An aspartate sits on a loop of a bacterial DUF1579 domain-containing protein, and the nanobody followed here gathers around it, reaching it with both CDR2 and CDR3. Elsewhere, the site offers a run of basic side chains and a group of tryptophans.

The target's sequence: MHDFDFLEGGWTAHQRRLKVRGAASAEWDEFSSQLCSTQYLDGVTNVDEVVFPTKGWAGLTVRAFDIEKRQWSVYWISSRSGKMFPPVVGGFTGDRGEFYGEDEDDGRHVKVRYTWTKLGPDRARWEQAFSYDDRTWEINWTAEFSRAAPTSCVLGRPQLR

The starting nanobody: EVQLVESGGGLVQPGGSLRLSCAASGFIISGASMSWVRQAPGKGLEWIGRINSGGTTKYNPSLESLVTISRDNSKNTLYLQMNSLRAEDTATYYCARTYYFSDDGWYTEPDYWGQGTTVTVSS

This is the structural model for those sequences.
């Protein structure tokens, strides 16, 4: 339940998100984000808020560790919908975390994989991949995190600068 | 480079039918949400409908009985079938590419448009 200790605090990230998916496209959208993460319940739970200033929206991630199963459930809520999505479930092996779930991509059913890579105290990587056939995976969203100053977070919330 | 090229416009008599085509290049249309939009002379843009990546269509309710959107993925081409055409259907017809990201909960604004094809409905 200490797998997300690295994420505590404030971050900026360079985001890349694939425009045309499931088609081996090279068309990426790029934008920045600011994120603040706080641990609760002695590390059993953590919550982050990410804001996308140029996009005009924000998301909230809640992560909860099931002590008996020794696995994380990761929940997402978008400021655009207010809907809590079904979780992705998984955990870490060393510095790499993998989490799996299901979603719908514009009318297409997909399997979802989140991957976290710990790159030291001031750097991290997150990736999303979809599978349309349960065999091949296409990365369609990446975030390269850099640690931000402590003043970037007030009461666990990103301060837009 | 992404391109959208409409074709099939022209002069048609009232009550007639017409099929418009939108040939896409630089991307695979089944990976995007594709829309038809029209603009009558001197008027604003009117959304006709869209076909999403999964192949589900949605139409402007006022046009639903007159139009059908389809695509042929092997030809990378989007179609608009129009029936029972009236003088008020005289317009320039455009295809456009949009995206839906479930994480956002929102369709983006179109990022590419064709140059349009003109349909004139007159006796």

Every structure here is predicted, and every change in binding is computed from those structures rather than measured. Residues are numbered sequentially along each chain, without an antibody numbering scheme, which makes that aspartate the target's Asp106. Each mutant is built on the running best, initially the starting nanobody, and compared with it.

What happens when the binder's glycine 31 goes to arginine and tyrosine 99 to isoleucine? Computed binding falls sharply. Gly31 in CDR1 only grazes the target's Val20, Arg21 and Arg108, whereas Arg31 rests on target Ala23. In CDR3, Ile99 keeps the tyrosine's contact with target Lys19. The binder's Phe27, however, leaves Val20, and its Ser53 loses both Arg108 and a backbone-to-backbone hydrogen bond with Asp106. The loops may have shifted, though neither swap can be blamed alone.

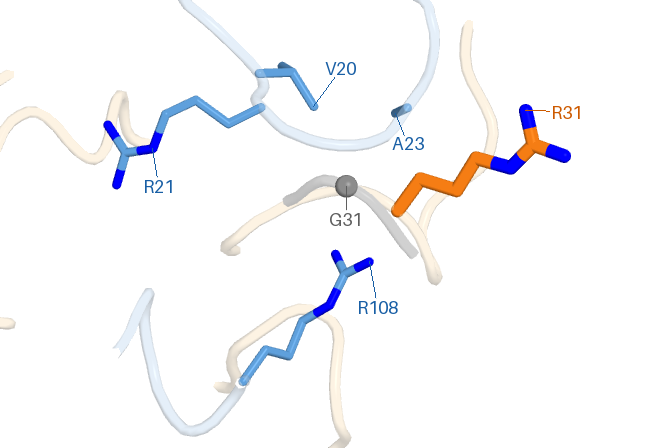
Glycine 31 to arginine near target Val20, Arg21, Ala23 and Arg108, with the old side chain gray, the new one orange and target residues blue. These views use one predicted model apiece and draw its polar contacts as dashes; the text counts only contacts that most of the models share.

How about glycine 31 to lysine with asparagine 52 to glutamate? This pair is predicted to impair binding severely. Lys31 reaches target Ala23 but lies near the positive Arg108, while Glu52 replaces a neutral neighbor of target Asp106 with a negative one. Although new polar contacts form elsewhere, the binder's Phe27 and Ile28 lose their packing. Like-charge repulsion plausibly contributes.

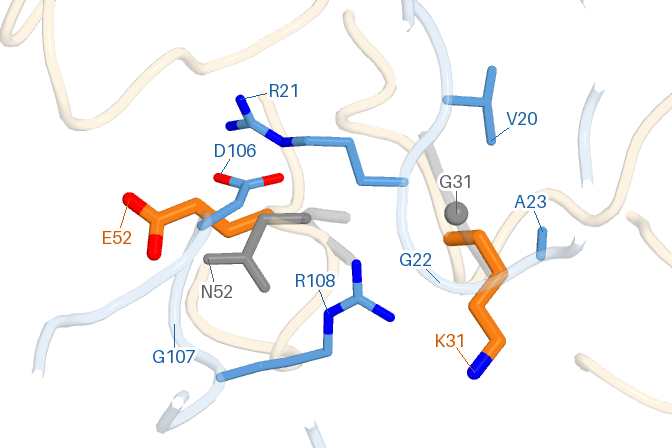
Glycine 31 to lysine and asparagine 52 to glutamate, with target Ala23, Asp106 and Arg108.

What does alanine 32 to tryptophan do? Computed binding drops steeply. The binder's Ala32 just brushes target Asp106, and the mutant cannot be placed reliably on the target. There may be no room for a large ring, but there are no new contacts to confirm that.

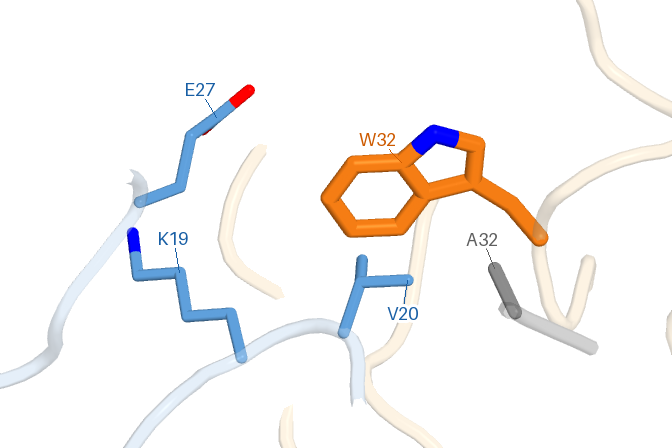
Alanine 32 to tryptophan, with target Lys19, Val20 and Glu27.

Does phenylalanine 101 to tyrosine make a difference? Predicted binding stays about level. Either ring lies against the target's Arg17 and Arg21. The binder's Asp103 and Asp104 gain salt bridges, while hydrogen bonds from its Tyr100, Ser102 and Asp103 disappear, so gains and losses may cancel. The swap is not kept.

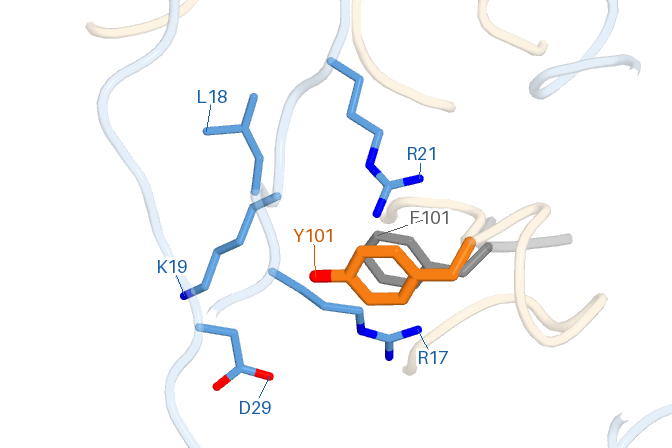
Phenylalanine 101 to tyrosine, with target Arg17, Leu18, Lys19 and Arg21.

What comes of arginine 97 to asparagine plus phenylalanine 101 to glutamine? The combination is computed to be very unfavorable. No trustworthy complex emerges, but the old contacts suggest why: the binder's Arg97 forms a salt bridge with target Glu27, and its Phe101 gives target Arg17 and Arg21 a flat surface to lie on. The mutant gives up both the charge and the ring.

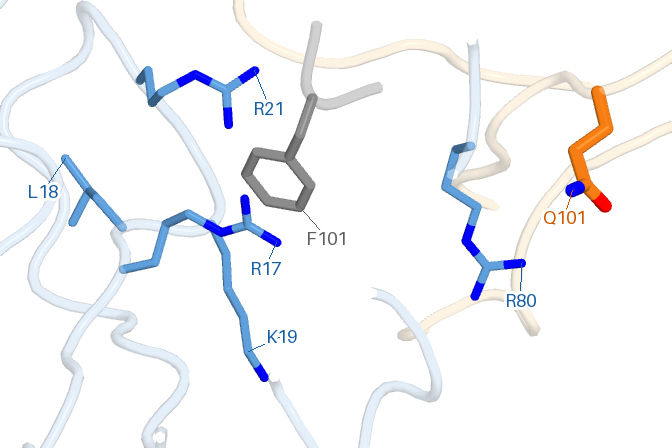
Phenylalanine 101 to glutamine, laid onto the earlier design's pose, with target Arg17, Lys19 and Arg21.

And alanine 32 to arginine? Computed binding goes far down. As with tryptophan, a light touch on target Asp106 gives way to an uncertain placement of the binder. Two large side chains of very different chemistry fare alike, which suggests that size is the difficulty here.

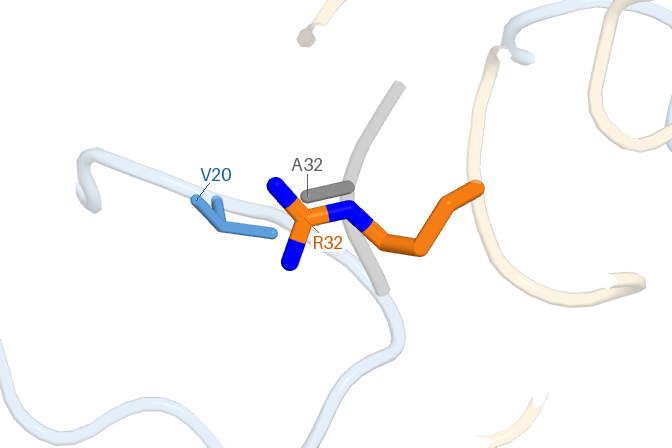
Alanine 32 to arginine, with target Val20.

What if serine 53 goes to alanine and tyrosine 99 to isoleucine? This mutant is predicted to improve binding and becomes the running best. Ala53 gives up the serine's side-chain hydrogen bond to target Asp106, yet keeps the backbone bonds and the packing against Asp106 and Arg108, so the hydroxyl appears dispensable. Ile99 still meets target Lys19, now joined by the binder's Phe101. The binder's Asp103 gains a salt bridge to target Arg17 and a hydrogen bond to Gln128, though it loses its bond to Ser78. Both swaps carry forward, and their separate contributions are unknown.

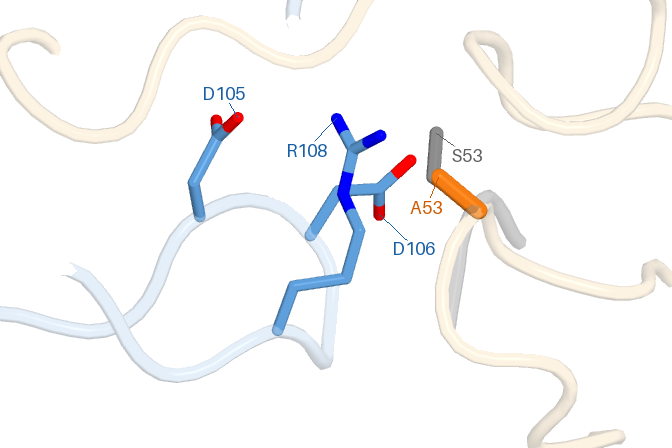
Serine 53 to alanine, with target Asp105, Asp106 and Arg108.

How do serine 30 to leucine and serine 33 to threonine fare? Computed binding goes down. Leu30, like the serine before it, only skims target Arg108, and Thr33 turns a faint contact with target Asp106 into a hydrogen bond. These contacts do not explain the decline.

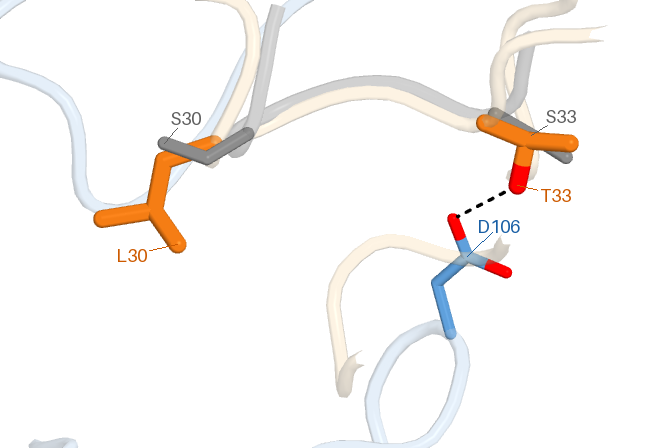
Serine 33 to threonine and serine 30 to leucine, with target Asp106.

What about phenylalanine 101 to tyrosine together with serine 102 to arginine? Computed binding goes up, and both swaps join the running best. Tyr101 keeps the ring's contacts with target Arg17 and Lys19. Where Ser102 hardly reaches its neighbors, Arg102 lies along the target's Phe85, Asp105 and Phe130 and forms a salt bridge with the target's Asp103. The binder's own Asp103 loses its bridge to Arg17. Since tyrosine alone changes little in the starting design, arginine is the likelier source of the gain: its long chain and positive tip suit a patch that is both aromatic and acidic.

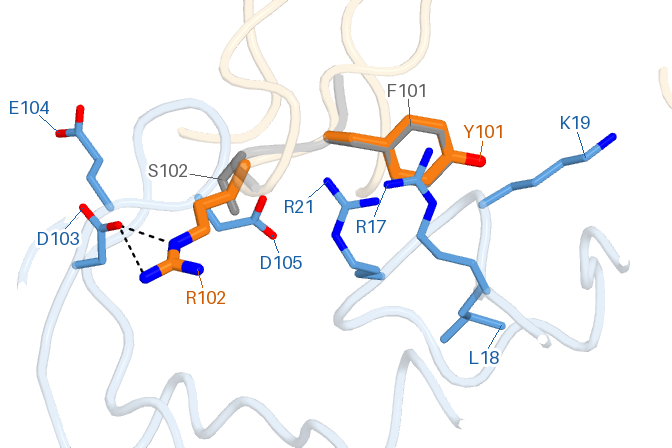
Serine 102 to arginine and phenylalanine 101 to tyrosine, with target Arg17, Lys19, Asp103 and Asp105.

Where do phenylalanine 27 to arginine and alanine 53 to lysine lead? They are predicted to impair binding greatly. Binder position 27 makes only glancing contact before and after. Lys53 gains a salt bridge to target Asp105 and a hydrogen bond to the backbone of Arg21, but loses the backbone-to-backbone bond with Asp106. The binder's Ile28 also comes off target Ala23. New polar contacts may be poor compensation for disturbing how the loops sit.

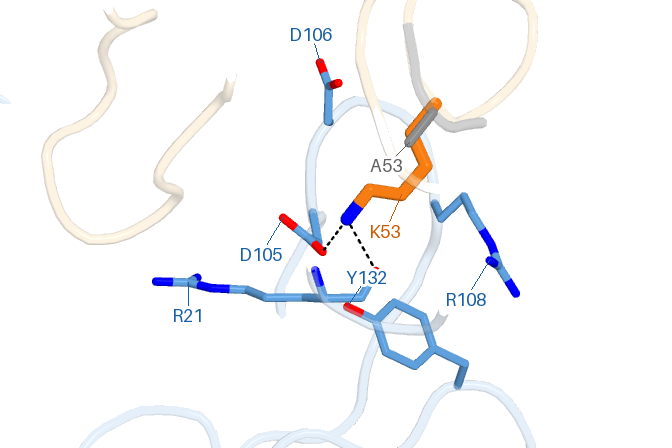
Alanine 53 to lysine, with target Arg21, Asp105, Asp106 and Arg108.

What is the effect of aspartate 104 to glutamate? The swap is computed to be favorable and enters the running best. The binder's Asp104 bridges to target Arg17 and Arg80, rests on Trp57, and makes backbone hydrogen bonds to Ser78 and Ser81. Glu104 keeps just the Trp57 packing and the Arg80 bridge. Elsewhere, binder Phe27 returns to target Val20, binder Ser33 bonds to Asp106, and binder Tyr101 bonds to the backbone of target Leu18, while some other CDR3 contacts lapse. The extra methylene may let the acid reach Arg80 while the rest of the nanobody settles more comfortably.

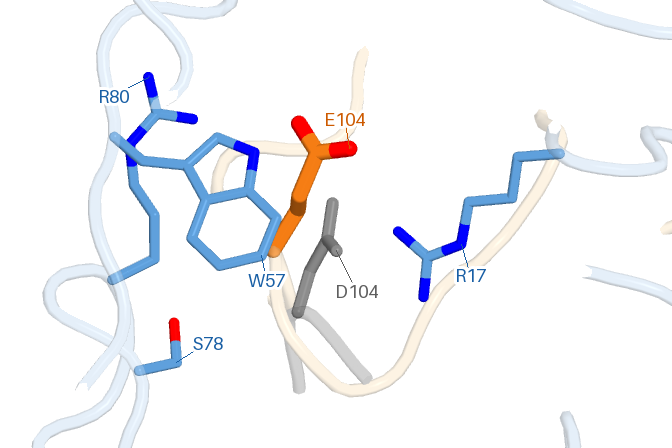
Aspartate 104 to glutamate, with target Arg17, Trp57, Ser78 and Arg80.

How does the binder respond to glycine 31 to methionine and tyrosine 107 to methionine? Predicted binding weakens. Met31 reaches target Ala23, but Met107 abandons the tyrosine's contact with target Arg80. The binder's Glu104 switches its salt bridge from Arg80 to target Lys55, and the newly gained contacts of Phe27 and Ser33 vanish. Letting go of Arg80 could be part of the cost.

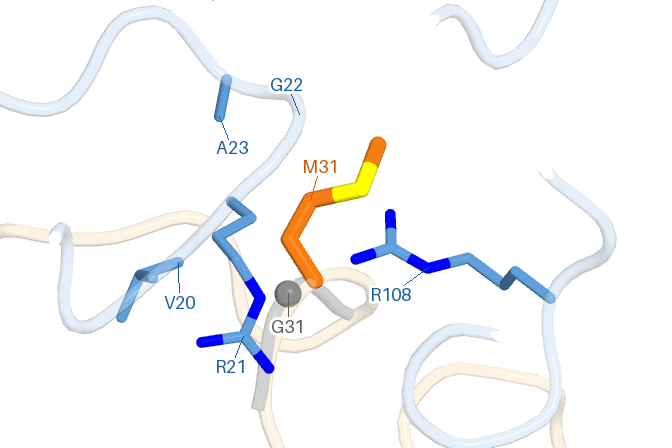
Glycine 31 to methionine, with target Val20, Arg21, Ala23 and Arg108.

What does glycine 31 to lysine do by itself? Computed binding is essentially unchanged, so glycine stays. Lys31 adds packing against target Ala23 but sits near the like charge of Arg108, perhaps an even trade. This hints that the earlier drop with Lys31 and Glu52 owes more to the glutamate or to the pairing, although the surrounding design now differs.

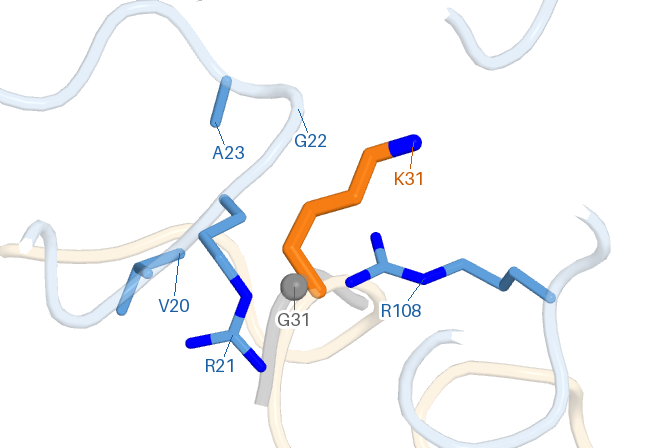
Glycine 31 to lysine, with target Val20, Arg21, Ala23 and Arg108.

What follows from alanine 53 to glutamate and glutamate 104 to tyrosine? Computed binding plunges, and the modelled complex is too uncertain to read. Judging by the old contacts, Glu53 would bring a larger, negative side chain up against target Asp106, and Tyr104 could not keep the salt bridge with target Arg80. Either or both might be responsible.

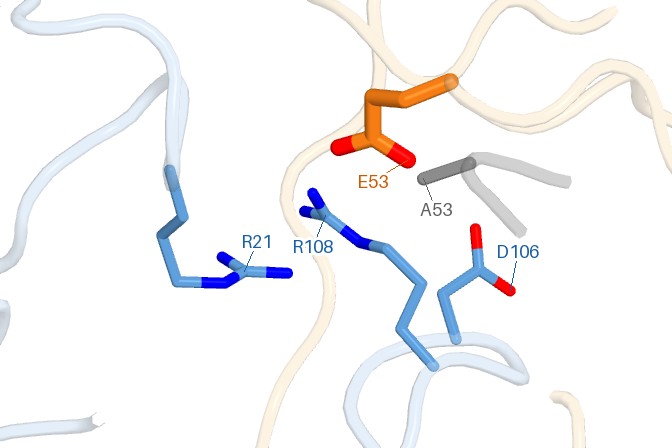
Alanine 53 to glutamate, with target Arg21, Asp106 and Arg108.

And glutamate 104 to glutamine with tyrosine 107 to aspartate? The pair is predicted to be roughly neutral and is left behind. Gln104 stays against target Trp57 without the Arg80 salt bridge, and Asp107 leaves Arg80 without finding a lasting partner. The hold on Arg80 therefore looks optional, and its loss alone is unlikely to explain the double methionine mutant.

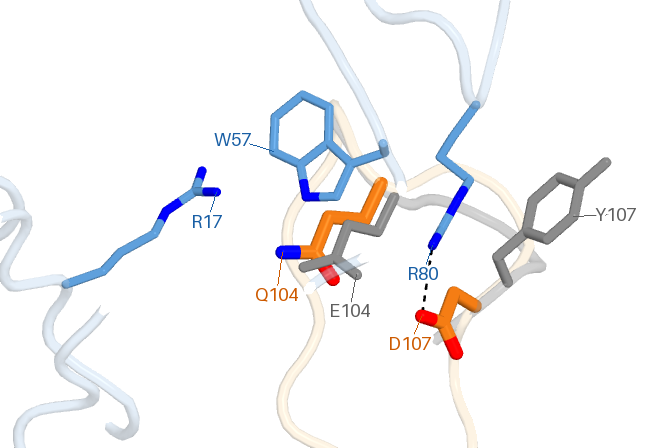
Glutamate 104 to glutamine and tyrosine 107 to aspartate, with target Arg17, Trp57 and Arg80.

What happens with glycine 31 to alanine and asparagine 52 to aspartate? Computed binding holds about steady, and the running best stands. Ala31 remains at the fringe of the interface. Asp52 still touches target Asp106 despite their shared charge, though the binder's Ala53 loses a backbone hydrogen bond there. Charge alone thus seems insufficient to explain the Glu52 mutant, where length may also matter.

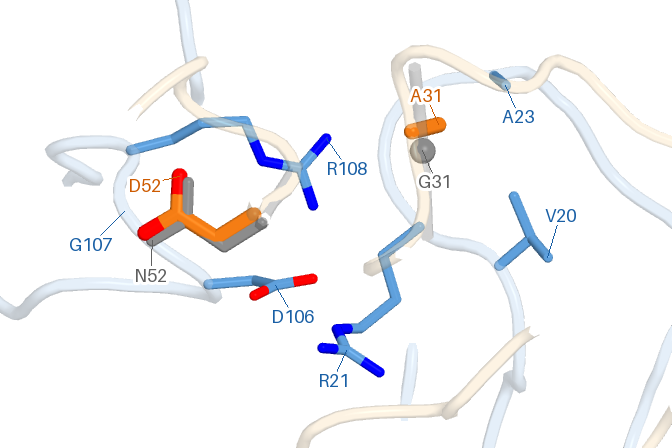
Glycine 31 to alanine and asparagine 52 to aspartate, with target Val20, Ala23, Asp106 and Arg108.

How does isoleucine 28 to proline turn out? Predicted binding is much the same, and isoleucine is retained. Both side chains rest on target Ala23, suggesting that either nonpolar shape serves at this edge.

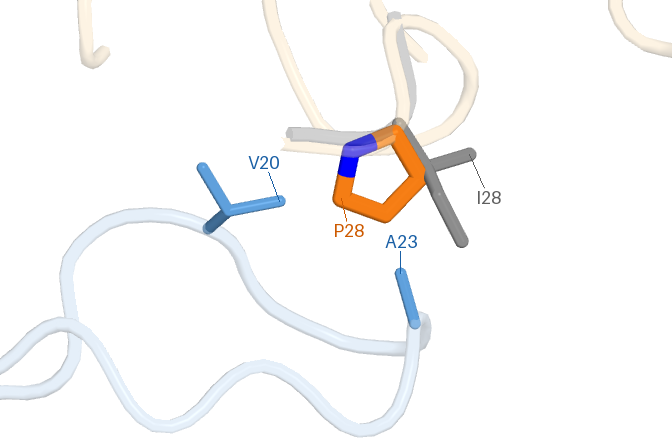
Isoleucine 28 to proline, with target Val20 and Ala23.

The best design overall carries serine 53 to alanine, tyrosine 99 to isoleucine, phenylalanine 101 to tyrosine, serine 102 to arginine and aspartate 104 to glutamate. Its computed binding is far better than the starting nanobody's, and its interface is predicted with confidence.

Its sequence: EVQLVESGGGLVQPGGSLRLSCAASGFIISGASMSWVRQAPGKGLEWIGRINAGGTTKYNPSLESLVTISRDNSKNTLYLQMNSLRAEDTATYYCARTIYYRDEGWYTEPDYWGQGTTVTVSS

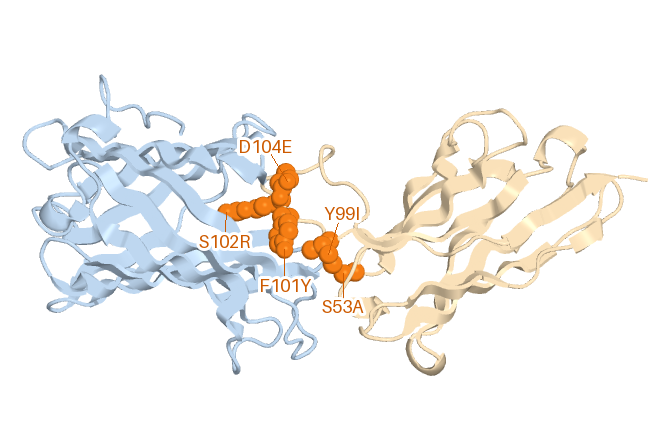
The whole final complex, with the target pale blue, the binder pale orange and side chains that differ from the start as orange spheres.

What, then, does this target want from a binder? The predictions favor a close fit around its Asp106, with backbone hydrogen bonds from binder Ser33, Ala53 and Gly54 and packing from Asn52 and Tyr100. Small side chains suit binder positions 32 and 53. In CDR3, they favor an aromatic ring at 101 against target Arg17 and Arg21, arginine at 102 beside target Phe85 and Asp103, and glutamate over aspartate at 104 against target Trp57, where glutamine also seems tolerated. Binder Ile99 on target Lys19, Arg97 paired with target Glu27, and Asp103 between target Arg17 and Trp76 round out the modelled core, though none is tested alone.

Binder positions 28 and 107 appear more forgiving, and enlarging 31 brings no predicted gain. The things to avoid, by these predictions, are bulk at 32 and removing Arg97 and the ring at 101 together. Long charged side chains at 52 or 53 also look risky, although that evidence comes only from paired swaps.